The site on the plasmid replication protein RepL domain-containing protein poses a mixed chemical problem: its strands expose phenylalanines and a leucine among charged side chains. A binder has to cover the greasy surface without leaving buried charges unpaired. The structures here were modelled, and every effect on binding came from calculation rather than measurement.

Target sequence: MDKRVRTLCEKIHGKKRFEVIEFLALNADENGFVFISIEELSKRLNTSKPTIINTFKFLEEKSLLEKFKNGLYKLK

Starting nanobody, numbered sequentially rather than by an antibody scheme: QLQLVESGGGLVQAGGSLRLSCTASGSTYIMGWFRQGPGKEREFVAVIEAGDGSKYYVDSVKGRFTISRDNAKNTLYLQMNSLKSEDTAVYYCAAKGPGQFGTYYWGKGTRVTVSS

This is the structural model for those sequences.
């Protein structure tokens, strides 16, 4: 990723929120499924559970993420 | 290299029932069923947690489909009742193998065709 694109995304969303979004985008499978729990993602990214939860709600409100349960999501 | 083998698919009339099975070649944490209808994206159907046995279903199958697991046989089941034409799909078993984040193993699928 271009350094300027990363810097802008981090300034727009905050560094930790952008890291969550980036993880989802890079780790969704070919069908858009992401198989990770809030706890696993918190440990993976060293990011608080509330930050991850709020980021997921933000994406769901924009219809960019579908939640089936904690641990199973689909990027739209 | 976790291997998953589905069985139990077939042709059934609307309102009918089928039971799908999936046998895993090794230890699994989370197992689930997904499906892909003609010309559609693969979609979530049901999942069962390895720990507490919690079950989750997509809204369109709640009350009609039941996921279960026989831990002694390392086998996942999907009991499908009151089948509808929109349930026509290739059904895939998926499971999370040991030591991996965000990665599931997929079976080859079993075809279910619901005729009117």
């Amino acid at each position: 990723m271009d350094k300027r694109v990363r810097t802008l995304c981090e300034k727009i969303h905050g560094k930790k929120r952008f890291e969550v979004i980036e993880f989802l985008a890079l780790n969704a499978d070919e069908n858009g499924f992401v198989f990770i729990s809030i706890e696993e993602l918190s440990k993976r990214l060293n990011t608080s559970k509330p930050t991850i939860i709020n980021t997921f709600k933000f994406l769901e409100e924009k219809s960019l993420l579908e939640k089936f349960k904690n641990g199973l999501y689909k990027l739209k | 290299q976790l291997q998953l083998v589905e069985s139990g698919g077939g042709l059934v009339q609307a309102g009918g029932s089928l039971r799908l099975s999936c046998t895993a070649s090794g230890s699994t944490y989370i197992m689930g069923w997904f499906r892909q209808g003609p010309g559609k994206e693969r979609e979530f159907v049901a999942v069962i947690e390895a720990g507490d046995g919690s079950k989750y279903y997509v809204d369109s199958v709640k009350g009609r489909f039941t996921i279960s697991r026989d831990n002694a046989k390392n086998t996942l089941y999907l009991q499908m009742n009151s089948l509808k034409s929109e349930d026509t799909a290739v059904y895939y078993c998926a499971a999370k193998g040991p030591g991996q984040f965000g990665t599931y193993y997929w079976g080859k699928g079993t075809r279910v065709t619901v005729s009117s």

Initially, binder Phe34, Arg42, Phe44 and Tyr104 together covered target Phe33, Phe35, Phe68 and Leu72, while binder Val47 and Tyr56 lay against target Lys69. Binder Glu41, Glu49 and Lys96 formed salt bridges with target Lys74, Lys69 and Glu40, respectively.

## Round 1: position 30

Changing isoleucine 30 to aspartate made predicted binding stronger. The isoleucine had no steady partner, whereas the carboxylate paired with target Lys69, giving it a second countercharge. This design became the running best.

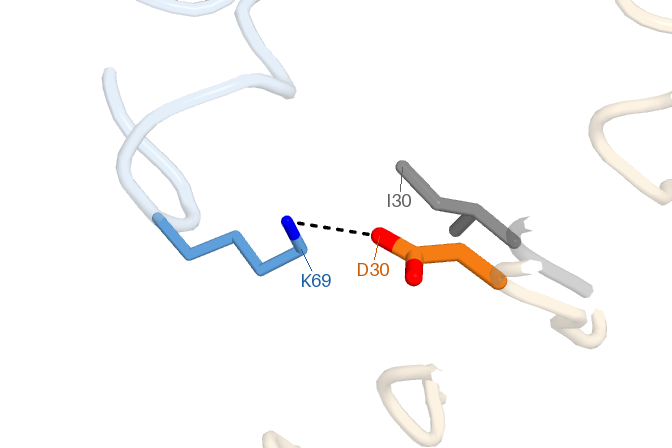
Isoleucine 30 to aspartate, with the old side chain gray, the new one orange and target Lys69 blue. Only one of the repeated predictions is pictured each time, with dashes for its possible hydrogen bonds; the text follows the consensus of the predictions, so the two can differ.

## Round 2: positions 56 and 104

Tyrosine 56 to alanine with tyrosine 104 to phenylalanine decreased predicted affinity. Phenylalanine preserved the contact with target Phe35, but alanine only grazed target Phe68 and Lys69, making lost lysine packing the likelier cause.

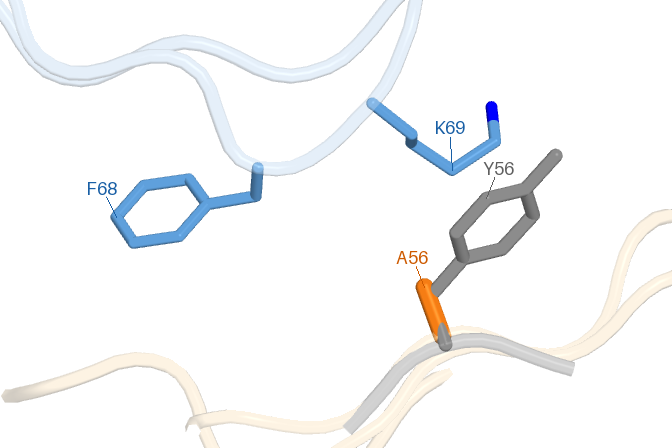
Tyrosine 56 to alanine, with target Phe68 and Lys69.

## Round 3: position 102

Glycine 102 to leucine was predicted to be tolerated. Where glycine had brushed target Phe35, leucine reached target Phe23, Asn27 and Ile36. The added contact brought no clear gain, and glycine stayed.

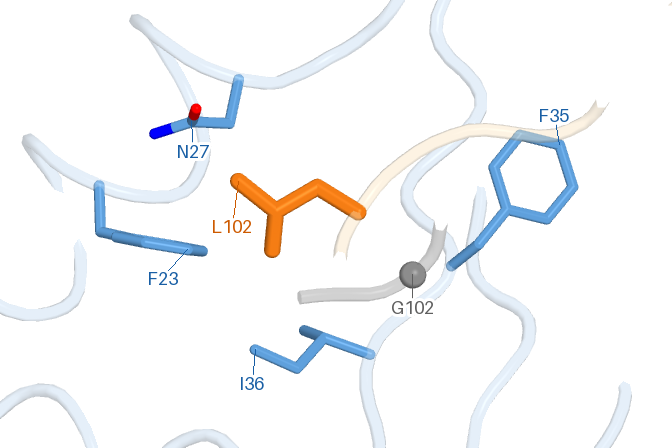
Glycine 102 to leucine, with target Phe23, Asn27, Phe35 and Ile36.

## Round 4: position 56

With tyrosine 56 to aspartate, predicted binding was far weaker. The ring had rested on target Lys69, and the variant could not be placed reliably. A short carboxylate apparently could not replace that packing, even near a positive charge.

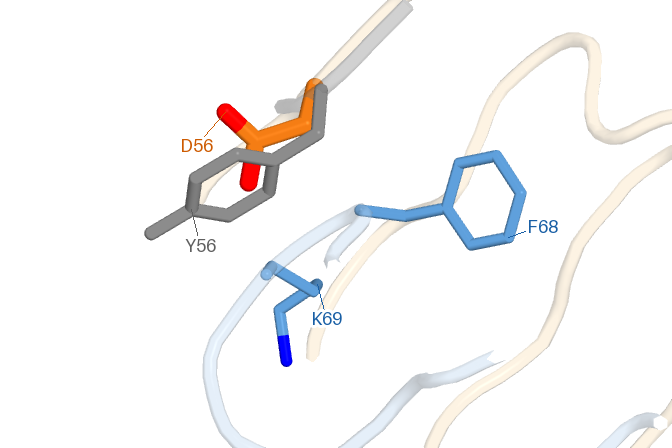
Tyrosine 56 to aspartate, with target Phe68 and Lys69.

## Round 5: positions 30 and 102

Aspartate 30 to tyrosine with glycine 102 to glutamate was predicted to be very damaging. The salt bridge from position 30 to target Lys69 disappeared, and neither new side chain found a lasting contact.

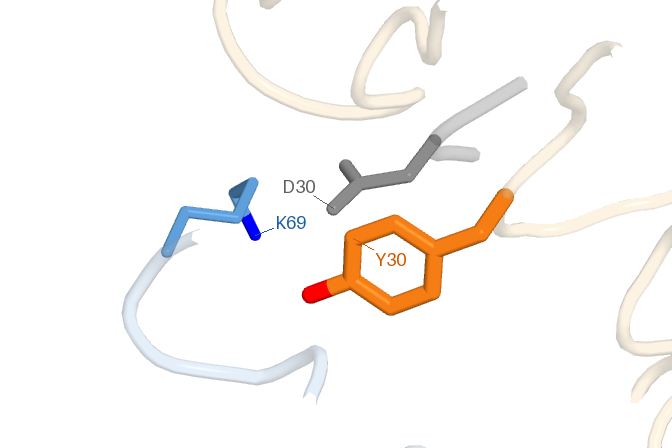
Aspartate 30 to tyrosine, with target Lys69.

## Round 6: positions 56 and 102

Tyrosine 56 to threonine and glycine 102 to proline left predicted affinity about level, and neither was kept. Threonine only skimmed target Phe68 and Lys69, and proline had no consistent partner. The contacts did not explain why losing the ring was tolerated here.

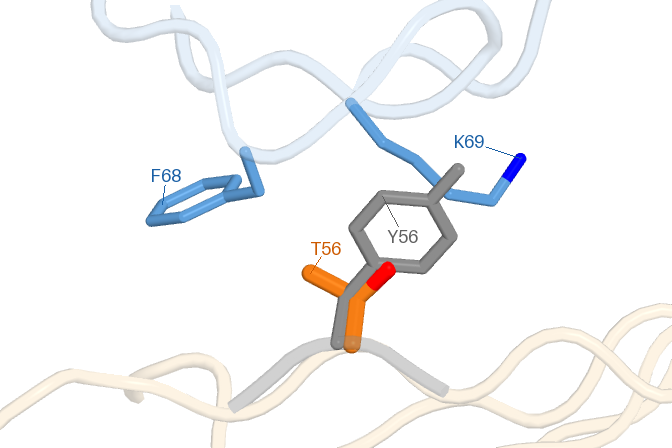
Tyrosine 56 to threonine, with target Phe68 and Lys69.

## Round 7: positions 47 and 102

Valine 47 to tyrosine with glycine 102 to glutamate weakened predicted binding. Tyrosine kept valine's contacts with target Lys69 and Leu72, while glutamate hardly reached target Phe35 and Arg44. Elsewhere, binder Asp30 and Lys96 lost their salt bridges and binder Phe101 left target Ile36, suggesting a shifted fit.

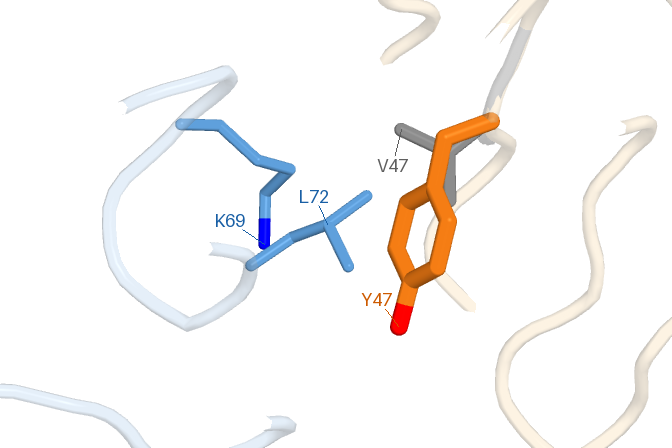
Valine 47 to tyrosine, with target Lys69 and Leu72.

## Round 8: positions 56 and 96

After tyrosine 56 to glutamate and lysine 96 to asparagine, predicted affinity decreased sharply. The substitutions removed both the ring on target Lys69 and the charge paired with target Glu40, and no trustworthy arrangement emerged.

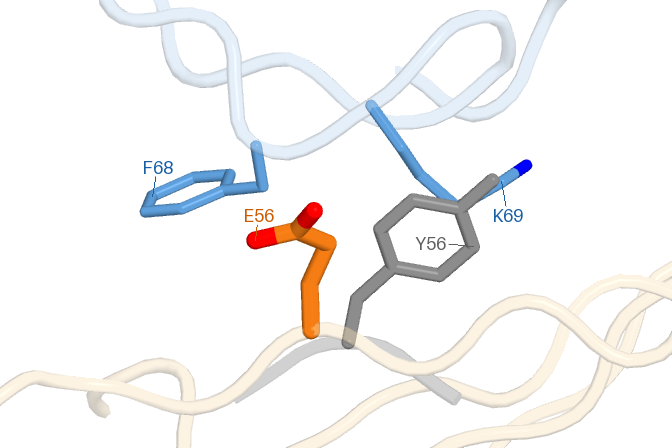
Tyrosine 56 to glutamate, with target Phe68 and Lys69.

## Round 9: positions 101 and 102

Phenylalanine 101 to tryptophan with glycine 102 to serine was predicted to be tolerated, but was not adopted. Phenylalanine had lain against target Ile36 and Arg44; tryptophan merely brushed target Glu40 and Arg44. Serine settled against target Phe35 and Ile36, perhaps compensating.

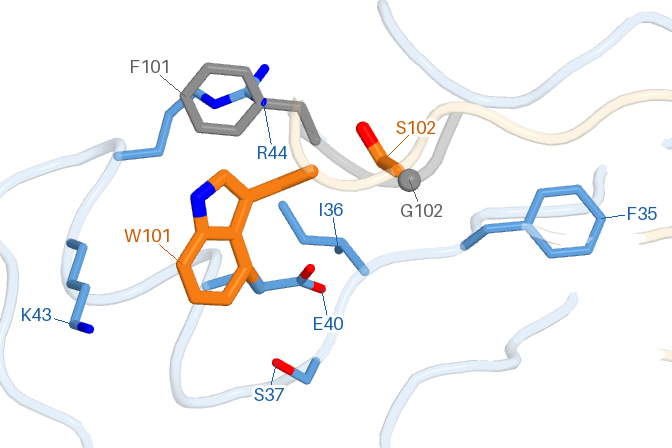
Phenylalanine 101 to tryptophan and glycine 102 to serine, with target Phe35, Ile36, Glu40 and Arg44.

## Round 10: positions 56 and 102

Tyrosine 56 to asparagine with glycine 102 to serine gave weaker predicted binding. Serine gained hydrogen bonds to target Glu40 and the backbone of target Phe35, but asparagine surrendered most of the contact with target Lys69. That loss may have outweighed the new bonds.

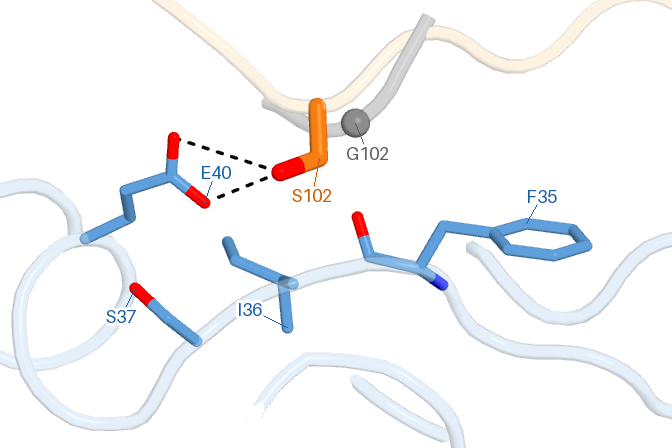
Glycine 102 to serine, with target Phe35, Ile36, Ser37 and Glu40.

## Round 11: positions 30 and 56

Aspartate 30 to tyrosine plus tyrosine 56 to methionine greatly decreased predicted affinity. Two partners of target Lys69, a charge and a ring, went at once, and the model was too uncertain to assign new contacts.

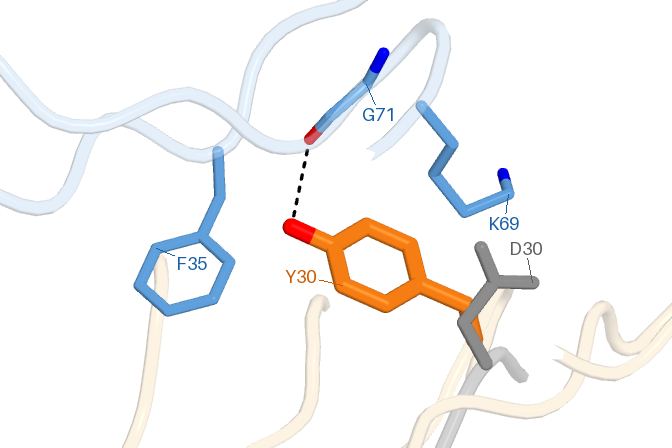
Aspartate 30 to tyrosine, with target Phe35, Lys69 and Gly71.

## Round 12: position 30

Aspartate 30 to methionine left predicted binding essentially unchanged. Methionine made only glancing contact with target Phe35, Lys69 and Gly71, and binder Arg42 lost its backbone hydrogen bond to target Lys74. Aspartate stayed, though its salt bridge appeared dispensable for reasons the contacts did not reveal.

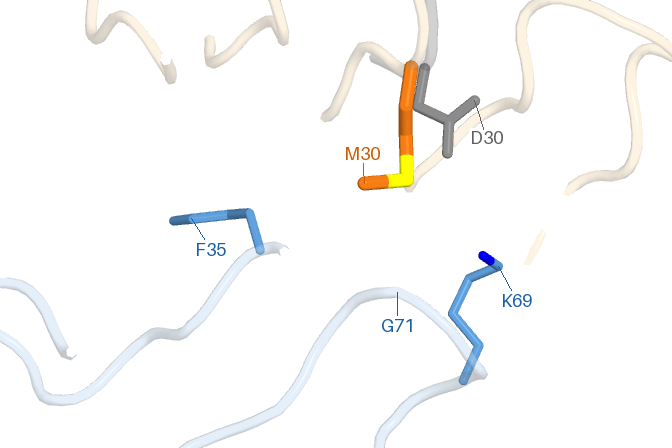
Aspartate 30 to methionine, with target Phe35, Lys69 and Gly71.

## Round 13: positions 56 and 101

Tyrosine 56 to isoleucine with phenylalanine 101 to asparagine was predicted to be damaging. Isoleucine still leaned on target Lys69, but asparagine lost target Ile36 and scarcely met target Glu40 and Arg44. Losing hydrophobic cover there plausibly contributed.

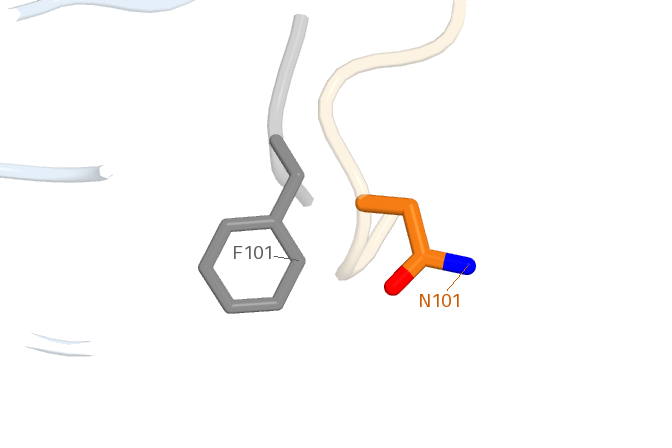
Phenylalanine 101 to asparagine, with the old binder laid onto the new pose and no target residue close enough to draw.

## Round 14: positions 49 and 56

Glutamate 49 to aspartate and tyrosine 56 to aspartate together decreased predicted affinity. Binder Asp49 retained its packing and salt bridge with target Lys69, but binder Asp56 only grazed that lysine and target Phe68. The hydrogen bond from binder Arg42 to target Lys74 also went. Why the pair cost less than Asp56 alone was unclear.

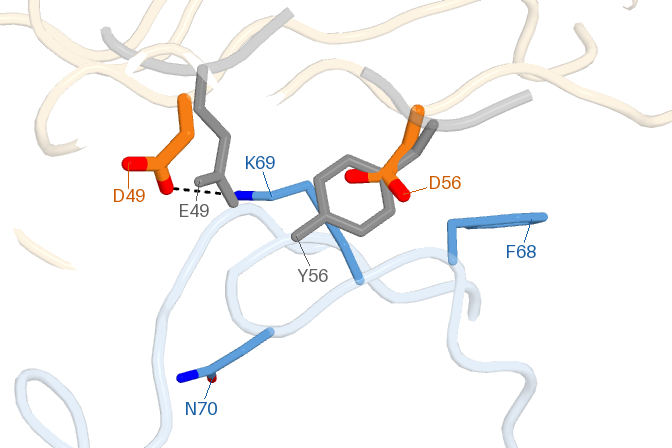
Glutamate 49 and tyrosine 56 each to aspartate, with target Phe68, Lys69 and Asn70.

## Round 15: positions 30 and 101

With aspartate 30 to phenylalanine and phenylalanine 101 to valine, predicted binding was much weaker. The new ring offered no steady contact in place of the bridge to target Lys69, and valine held target Ile36 but not target Arg44. Either substitution could have been responsible.

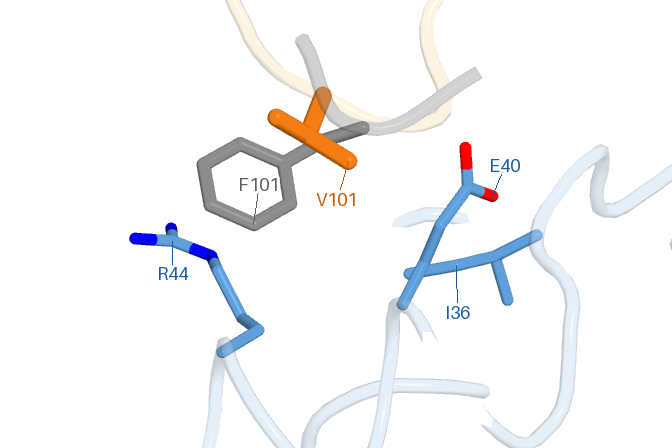
Phenylalanine 101 to valine, with target Ile36, Glu40 and Arg44.

## Round 16: positions 47 and 56

Valine 47 to tryptophan with tyrosine 56 to arginine lowered predicted affinity. Tryptophan kept target Lys69 and exchanged target Leu72 for Phe35, while arginine skimmed target Phe68 and Lys69. The lysine lost its bridge to binder Asp30 and its packing with binder Glu49, possibly through crowding or charge repulsion.

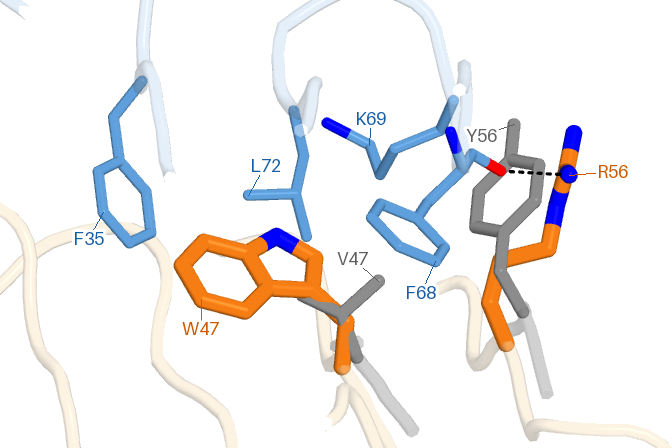
Valine 47 to tryptophan and tyrosine 56 to arginine, with target Phe35, Phe68, Lys69 and Leu72.

## Round 17: positions 101 and 104

Phenylalanine 101 to isoleucine with tyrosine 104 to glycine was predicted to be highly advantageous, and became the running best. Isoleucine kept target Ile36 and traded target Arg44 for Phe23, a more hydrophobic partner. Glycine largely released target Phe35, against which binder Ala94 now packed. Removing the tyrosine may have allowed a closer fit, but neither substitution was tested alone.

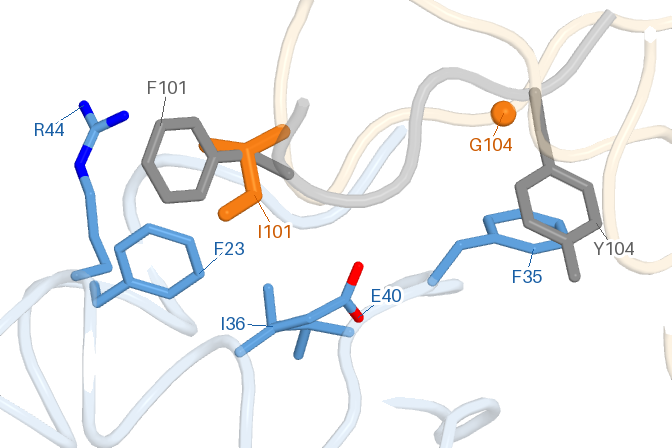
Phenylalanine 101 to isoleucine and tyrosine 104 to glycine, with target Phe23, Phe35, Ile36, Glu40 and Arg44.

## The resulting design and the target's preferences

The overall best came from round 17 and carried Asp30, Ile101 and Gly104: QLQLVESGGGLVQAGGSLRLSCTASGSTYDMGWFRQGPGKEREFVAVIEAGDGSKYYVDSVKGRFTISRDNAKNTLYLQMNSLKSEDTAVYYCAAKGPGQIGTGYWGKGTRVTVSS

Its predicted binding was far stronger than the starting nanobody's, with moderate confidence in the modelled interface. Binder Gly102 shared a main-chain hydrogen bond with target Phe35, and binder Trp106 hydrogen-bonded to target Asp29 while covering target Phe33 and Phe35.

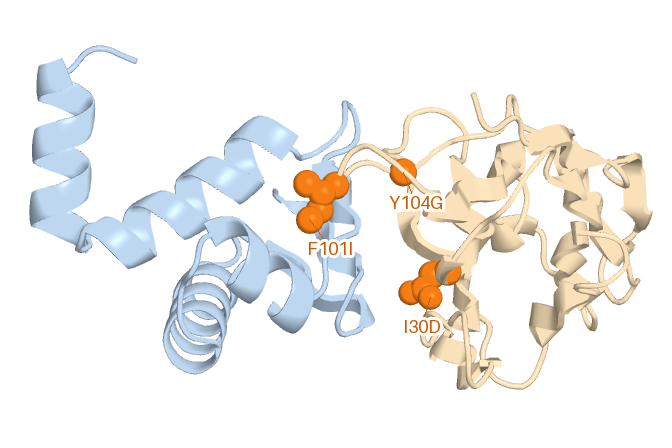
The final complex, with the target pale blue, the binder pale orange and side chains that differ from the start as orange spheres.

The predictions favored hydrophobic cover of the target's strands by binder Phe34, Phe44, Ala94 and Trp106, flanked by binder Glu41 and Arg42, although none of these was varied. They also favored a branched aliphatic residue at binder position 101, specifically isoleucine, combined with glycine at 104. Binder Lys96 supplied the countercharge to target Glu40, and no design with a side chain at 102 improved on glycine.

Around target Lys69, the favored binder arrangement was acids at 30 and 49, a compact valine at 47 and a tyrosine ring at 56. The predictions argued against acids at 56 and, from paired substitutions only, against aromatics at 30 or 47 and glutamate at 102.